The target was Prp, a ribosomal processing cysteine protease from Clostridiaceae, and the sequence used may be one domain of it. The site comprised a helical stretch, the loop after it and neighbouring strands. The binder was a nanobody, numbered sequentially along its chain, as was the target. All structures and binding outcomes below were computed, and none was measured.

Target sequence: MINIVFTKKHNCFVSFNINGHAGFSEEGYDVVCSAVSALAYTFANGITEIVGANAEISICDGFLSLDLKNEAVSNIEKCQILMKTMLSGMQNMEINYGDYIKVEIEEVQ

Starting nanobody: QVQLQESGGGLVQAGGSLRLSCAVSGITISDAYMYWYRQAPGKQRELVAIINVKGTTRYADSAKGRFTISRDNTKNTVYLQMDNLKPEDTAVYYCNAINVEGQYWGQGTQVTVSS

Backbone model:
Amino acid sequence: MINIVFTKKHNCFVSFNINGHAGFSEEGYDVVCSAVSALAYTFANGITEIVGANAEISICDGFLSLDLKNEAVSNIEKCQILMKTMLSGMQNMEINYGDYIKVEIEEVQ
Amino acid sequence: QVQLQESGGGLVQAGGSLRLSCAVSGITISDAYMYWYRQAPGKQRELVAIINVKGTTRYADSAKGRFTISRDNTKNTVYLQMDNLKPEDTAVYYCNAINVEGQYWGQGTQVTVSS
């Protein structure tokens, strides 16, 4: 199961977290992991290279996160269309591969 | 204020049918992915069905062929038709919505299937 959690703070998306077990390979699991990674990397590049936002990115085995916690509000706002588009893309993945993907939104103060 | 209100749960014998409804206010479901989840006592909440904004659906393996999710955007309501019910379908059923503004949950409705 790949868990994809977007975090909202003050009505803005400020981070996403992608966590999946690198478990035994099932038929179709490797394809889904590759698709999720490609979407996440594309939007992370959009945030860091196209918007130029200061994002904290962590990558390790079965884990990818991006966090805008150190970024200015104006740049966080410029990232919102990218965050919402990524959410939409991940929900489309969820409907096609719902046995492998779960999408959630978490609100924090 | 967003509110999701489930209804249509109750007691039914095995092999029977129920239709759950989720009436939504505060947002329009036309822009939301709509979900049904269920939680049996002592178990984790599990996905039952998804319907996207275009009406494309997906079902958990345990629900395929027996359950049907549908939406009526004019009534701002989502349904779960449950047929050929089994005792293992006994759970609290939750409606869930995700749009680009947030995630929202209903209070749940109890479904009990007796043998």

Nanobody CDR1 and CDR2 lay against target Gln91, Glu94 and Ile95, with CDR2 reaching loop residue Asp99. CDR3 met target Lys8, Lys84, Gln91 and Ile105. Every change below was in the nanobody.

## Variant 1

In CDR2, Asn52 was changed to Tyr and Arg58 to Ile. Asn52 had grazed target Ile95, while Arg58 had packed on Ile95, Tyr97 and Gly98, hydrogen-bonded to the Asn96 backbone and formed a salt bridge with Asp99. The variant was far less likely to bind than the starting design, by the model, and could not be placed reliably. Lost charge pairing or added bulk at 52 may have been responsible.

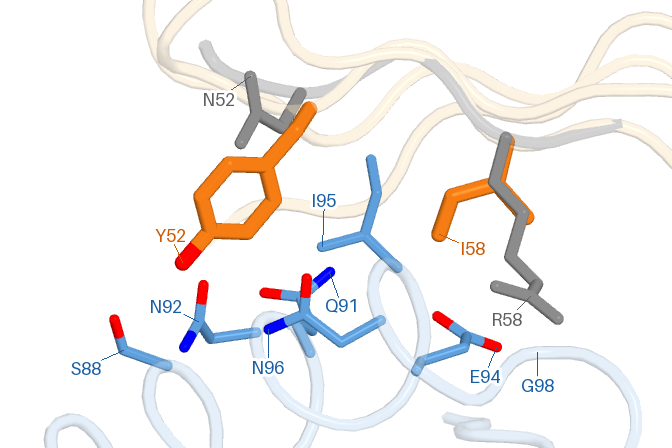
Arg58 to Ile and Asn52 to Tyr, overlaid on the earlier pose near target Gln91, Ile95 and Asn96, with old side chains gray, new ones orange and target residues blue. In every panel, a dashed line is a polar contact in that particular model; the text counts only contacts that most of the models share.

## Variant 2

Tyr33 to Leu in CDR1 accompanied Thr57 to Arg and Arg58 to Leu in CDR2. Tyr33 had rested on target Gln91, Thr57 had brushed Ile95, and Arg58 had paired with Asp99. A large predicted loss followed, with no dependable binding geometry. Again an uncharged residue replaced Arg58, although the other changes could also have contributed.

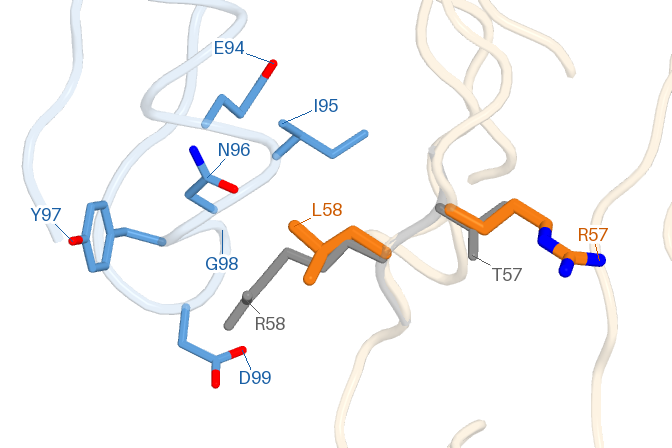
Arg58 to Leu and Thr57 to Arg, overlaid on the earlier pose near target Ile95, Gly98 and Asp99.

## Variant 3

Gln103 in CDR3, which packed on target Ile105 and hydrogen-bonded to its backbone, became Asp. This was a better predicted binder and became the best design so far. Asp103 kept both contacts. Elsewhere, nanobody Tyr33 gained packing on target Ile95, Tyr37 a hydrogen bond to Lys102, and Val100 a backbone hydrogen bond to Lys8, while Glu101 lost its salt bridge with Lys84. The shorter side chain may have let the nanobody settle differently.

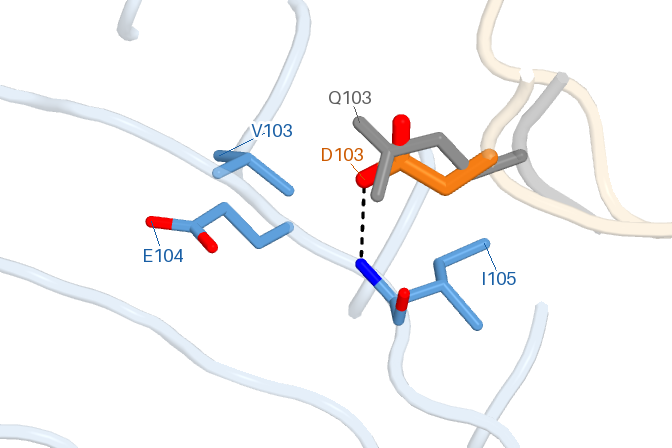
Gln103 to Asp beside target Val103, Glu104 and Ile105.

## Variant 4

Tyr33 was changed to Gln, and Ile50 in CDR2 to Lys. Tyr33 by then lay on target Gln91, Asn92 and Ile95 and hydrogen-bonded to the Asn92 backbone; Ile50 lay on Glu94 and Ile95. The pair was predicted to weaken binding sharply, leaving the placement uncertain. Polar side chains probably covered Ile95 poorly, even with Glu94 nearby as a possible partner for lysine.

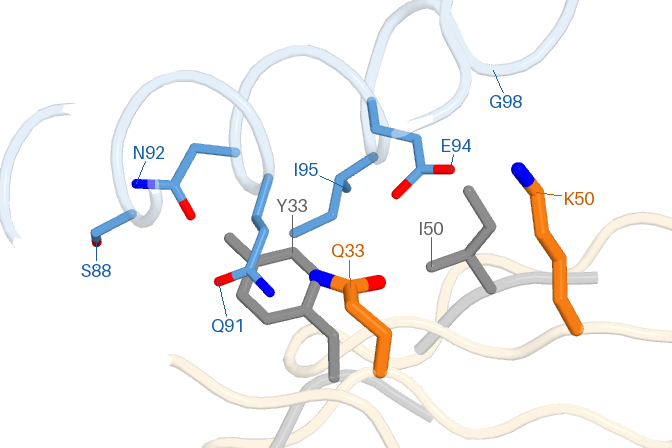
Tyr33 to Gln and Ile50 to Lys near target Gln91, Asn92, Glu94 and Ile95.

## Variant 5

Tyr33 to Phe removed the hydroxyl from the ring on the target helix, and Asn52 to Ser shortened a side chain resting on target Ile95. Together they were expected to help, and both were carried forward. Phe33 still packed on Gln91, Asn92 and Ile95, and Ser52 on Ile95. The hydrogen bond to Asn92 disappeared, as did that from nanobody Tyr37 to target Lys102. The contacts did not explain the gain, but suggested that the ring mattered more than its hydroxyl.

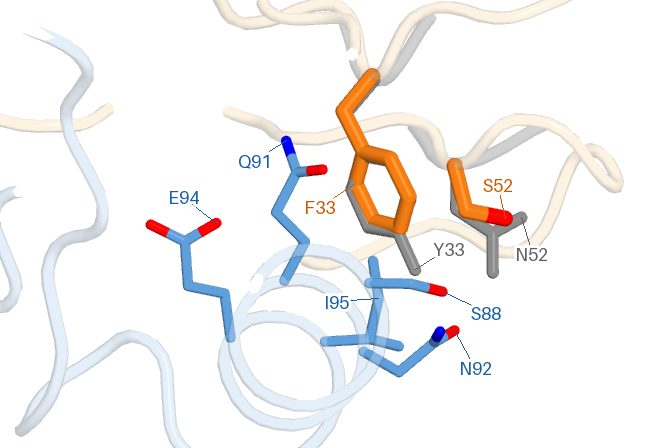
Tyr33 to Phe and Asn52 to Ser near target Gln91, Asn92 and Ile95.

## Variant 6

Gly102 in CDR3, in marginal contact with target Ile105, became Arg. The result was a much poorer predicted binder than the best design so far. Arg102 hydrogen-bonded to target Asn11 and formed a salt bridge with Glu107, but sat near the like-charged Lys8. Nanobody Glu101 regained its salt bridge with Lys84, while Val100 lost its backbone bond to Lys8. Repulsion, or the loss of glycine's flexibility, may have outweighed the added contacts.

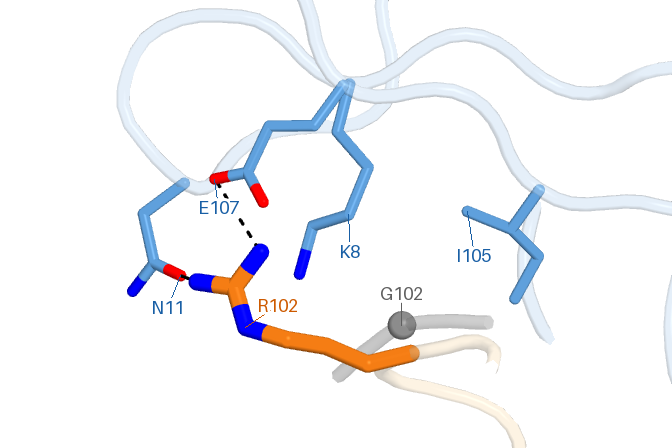
Gly102 to Arg among target Lys8, Asn11, Ile105 and Glu107.

## Variant 7

Thr28 in CDR1 and Thr56 in CDR2 each became Ser. Thr28 had no lasting target contact, whereas Thr56 packed on Ile95. Predicted binding was essentially unchanged, and neither change was kept. Ser28 stayed clear of the target and Ser56 only skimmed Ile95, suggesting that the threonine methyl group added little.

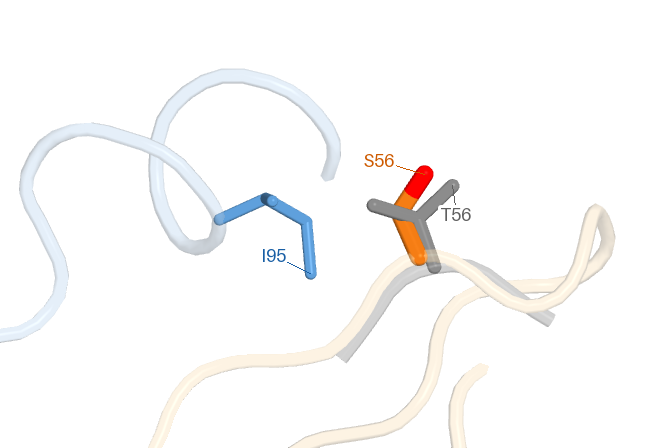
Thr56 to Ser beside target Ile95.

## Variant 8

Ile29 to Phe in CDR1 was combined with Val53 to Thr and Arg58 to Lys in CDR2. Only Arg58 had consistently touched the target, packing on Ile95 and Gly98 and pairing with Asp99. By the model, the variant was more likely to bind, and all three changes entered the best design so far. Lys58 preserved those contacts, presumably because it too is long and positive, while Phe29 and Thr53 made no persistent ones. The source of the gain remained unclear.

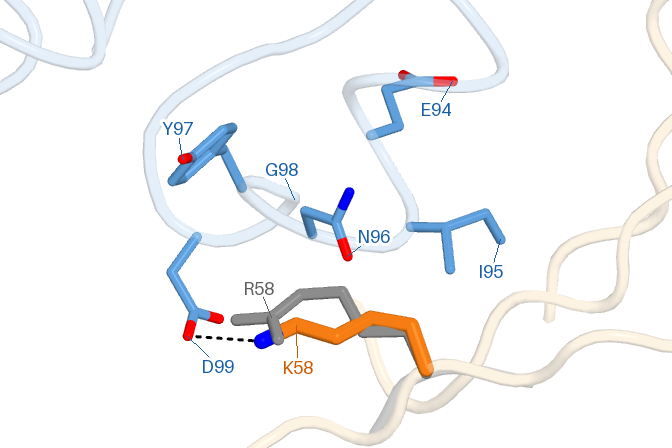
Arg58 to Lys near target Ile95, Gly98 and Asp99.

## Variant 9

Tyr35 in CDR1 was changed to Gln. The tyrosine had hydrogen-bonded to target Gln91 and Glu94 and packed on Glu94. This single change gave a large predicted loss, and no trustworthy complex emerged. Glutamine can form hydrogen bonds, but probably lacked the reach and flat, rigid surface of tyrosine.

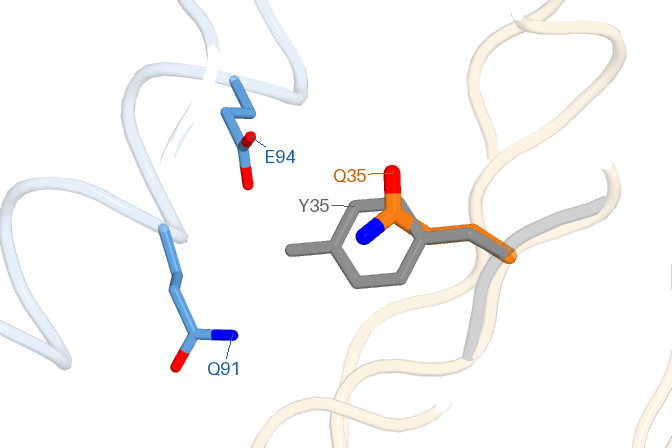
Tyr35 to Gln, overlaid on the earlier pose beside target Gln91 and Glu94.

## Variant 10

Tyr35, the partner of target Gln91 and Glu94, became Arg, and Asp103, on target Ile105, became Glu. These changes were expected to hurt considerably. Arg35 formed a salt bridge with Glu94 and a hydrogen bond to the target Val103 backbone, and Glu103 kept the Ile105 contacts. Nanobody Ile98 left Gln91 for Val103 and Glu104, while Val100 gained packing on Leu87 but lost its backbone bond to Lys8. The salt bridge apparently could not offset the weakened hold on Gln91.

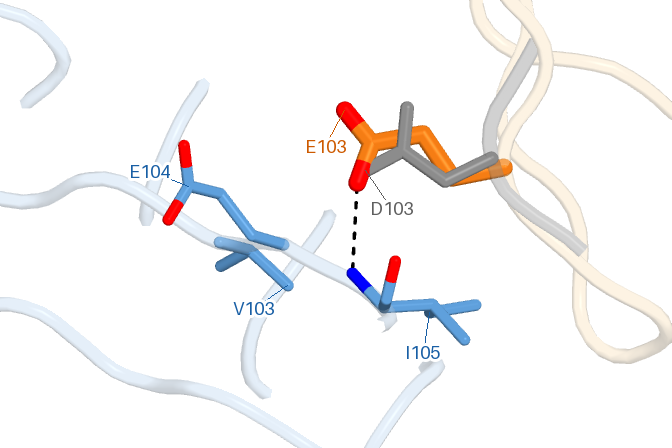
Asp103 to Glu beside target Val103, Glu104 and Ile105.

## Variant 11

Tyr35 to Phe removed the hydroxyl facing target Gln91 and Glu94, and Thr57 to Asn replaced a residue at the fringe of Ile95. Binding was predicted to weaken greatly, and the model settled on no convincing arrangement. A ring alone seemed insufficient at 35, although Asn57 could not be excluded as a cause.

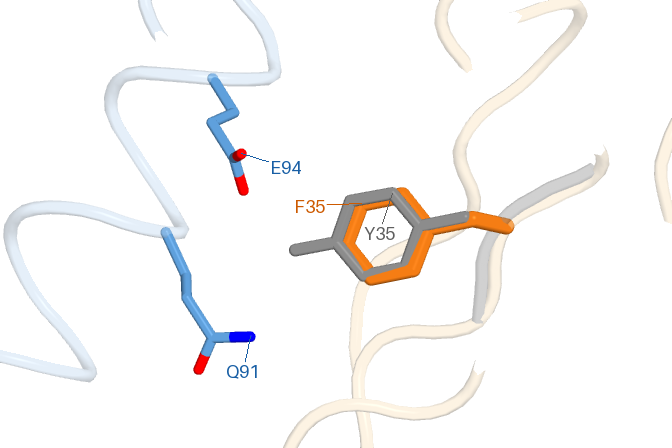
Tyr35 to Phe, overlaid on the earlier pose beside target Gln91 and Glu94.

## Variant 12

Thr56 became Val, Thr57 became Met and Asp103 became Ile. The threonines had met target Ile95, the second only lightly, and Asp103 had bonded to the Ile105 backbone. This was a far poorer predicted binder, with an unresolved placement. Branched, nonpolar isoleucine may have fitted badly against the target strand, but the three effects could not be separated.

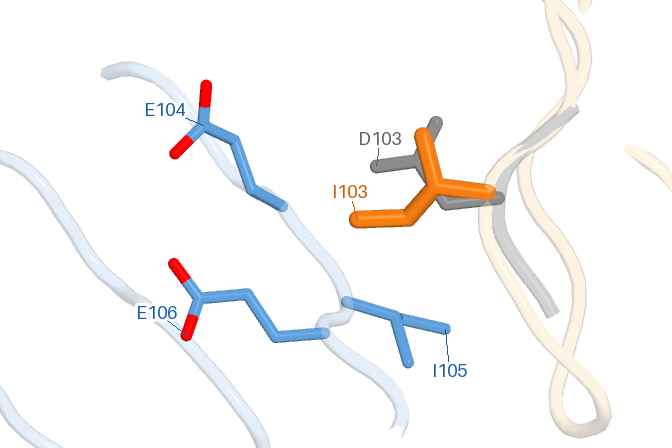
Asp103 to Ile, overlaid on the earlier pose near target Glu104, Ile105 and Glu106.

## Variant 13

Phe33 and CDR3 residue Ile98 each became Gln. Phe33 had covered target Gln91, Asn92 and Ile95; Ile98 had packed on Gln91 and Ile105 and made a backbone hydrogen bond to Gln91. The predicted loss was large, and the modelled complex was unreliable. Flexible amides probably could not replace the nonpolar surfaces around Gln91.

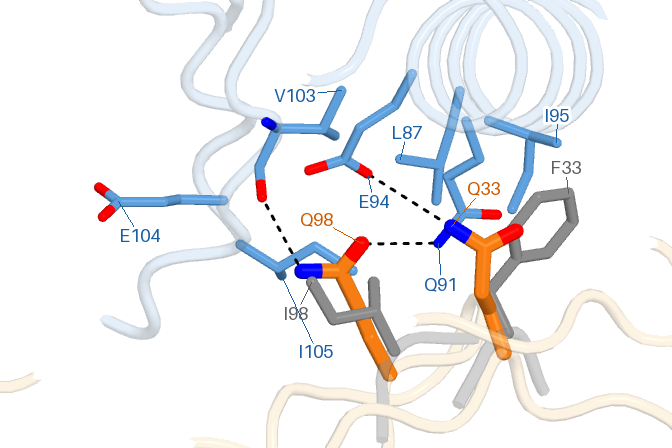
Ile98 to Gln and Phe33 to Gln near target Gln91, Ile95 and Ile105.

## Variant 14

Phe33 to Asp, Ile98 to Val and Asp103 to Thr altered residues touching the target helix, Ile105 or both. The model rated this variant much less likely to bind and found no secure position for it. A carboxylate near target Glu94 and Ile95 was a plausible cause, as was reduced packing from the smaller valine.

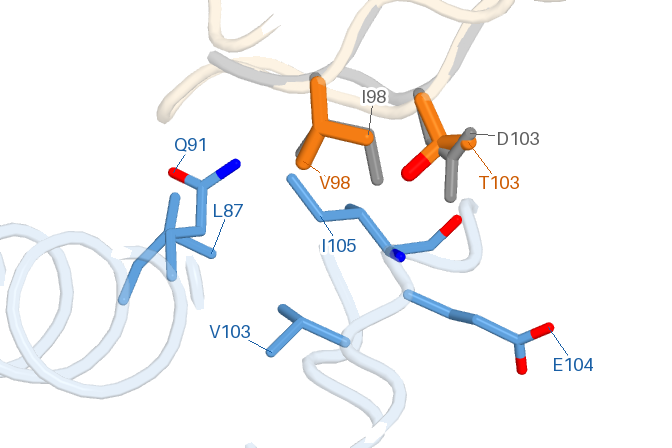
Ile98 to Val and Asp103 to Thr, overlaid on the earlier pose near target Gln91 and Ile105.

## Variant 15

Tyr35 was changed to Ser, Asp103 to Glu and Tyr104 in CDR3 to Phe. Tyr35 had engaged target Gln91 and Glu94, Asp103 had engaged Ile105, and Tyr104 had no regular partner. The combination was expected to hurt badly and yielded no credible docking. Serine's hydroxyl probably fell short of both helix residues, though the changes were not isolated.

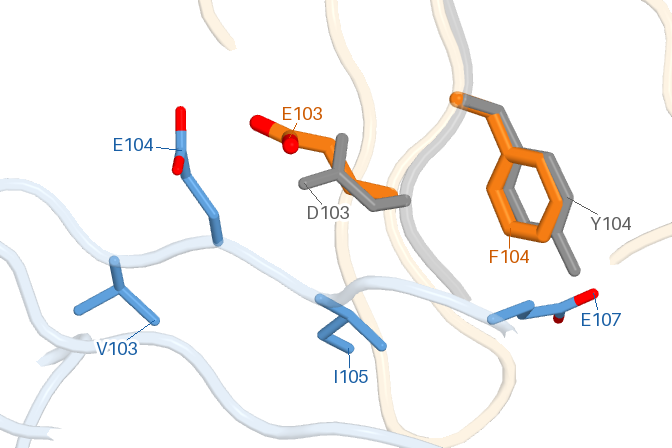
Asp103 to Glu and Tyr104 to Phe, overlaid on the earlier pose near target Glu104, Ile105 and Glu107.

## Variant 16

Thr56, which rested on target Ile95, became Phe. There was no appreciable predicted gain or loss, and the change was not retained. Phe56 also packed on Ile95. With the earlier serine result, this suggested a position tolerant of size.

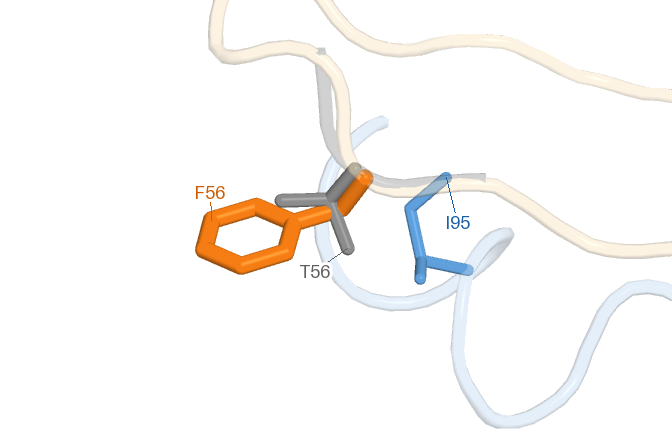
Thr56 to Phe beside target Ile95.

## Final design and target preferences

Variant 8 was the best overall, and a far better predicted binder than the start. It carried Ile29 to Phe, Tyr33 to Phe, Asn52 to Ser, Val53 to Thr, Arg58 to Lys and Gln103 to Asp. Its interface was modelled with confidence and again included the hydrogen bond from nanobody Tyr37 to target Lys102.

Final nanobody: QVQLQESGGGLVQAGGSLRLSCAVSGITFSDAFMYWYRQAPGKQRELVAIISTKGTTKYADSAKGRFTISRDNTKNTVYLQMDNLKPEDTAVYYCNAINVEGDYWGQGTQVTVSS

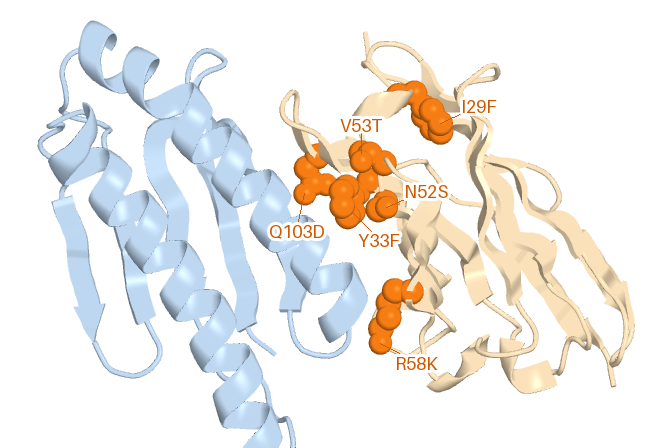
The final complex, with the target pale blue, the nanobody pale orange and side chains differing from the start as orange spheres.

The predictions favored tyrosine at nanobody position 35, supplying both a ring and a hydroxyl to target Gln91 and Glu94. Around it, they favored an aromatic residue at 33 and nonpolar residues at 50 and 98, covering Gln91, Ile95 and Ile105. They also favored a long, positive side chain at 58 opposite Asp99, glycine at 102 near Lys8, and a short aspartate at 103 against Ile105. Serine suited 52, while 56 accepted small or large residues.

The clearest changes to avoid were glutamine at 35 and arginine at 102, each a large predicted loss alone. Other replacements of Tyr35, polar residues at 33, 50 or 98, and uncharged residues at 58 were also disfavored, though tested only in combination. New salt bridges did not rescue variants that lost existing contacts with Gln91 or Lys8.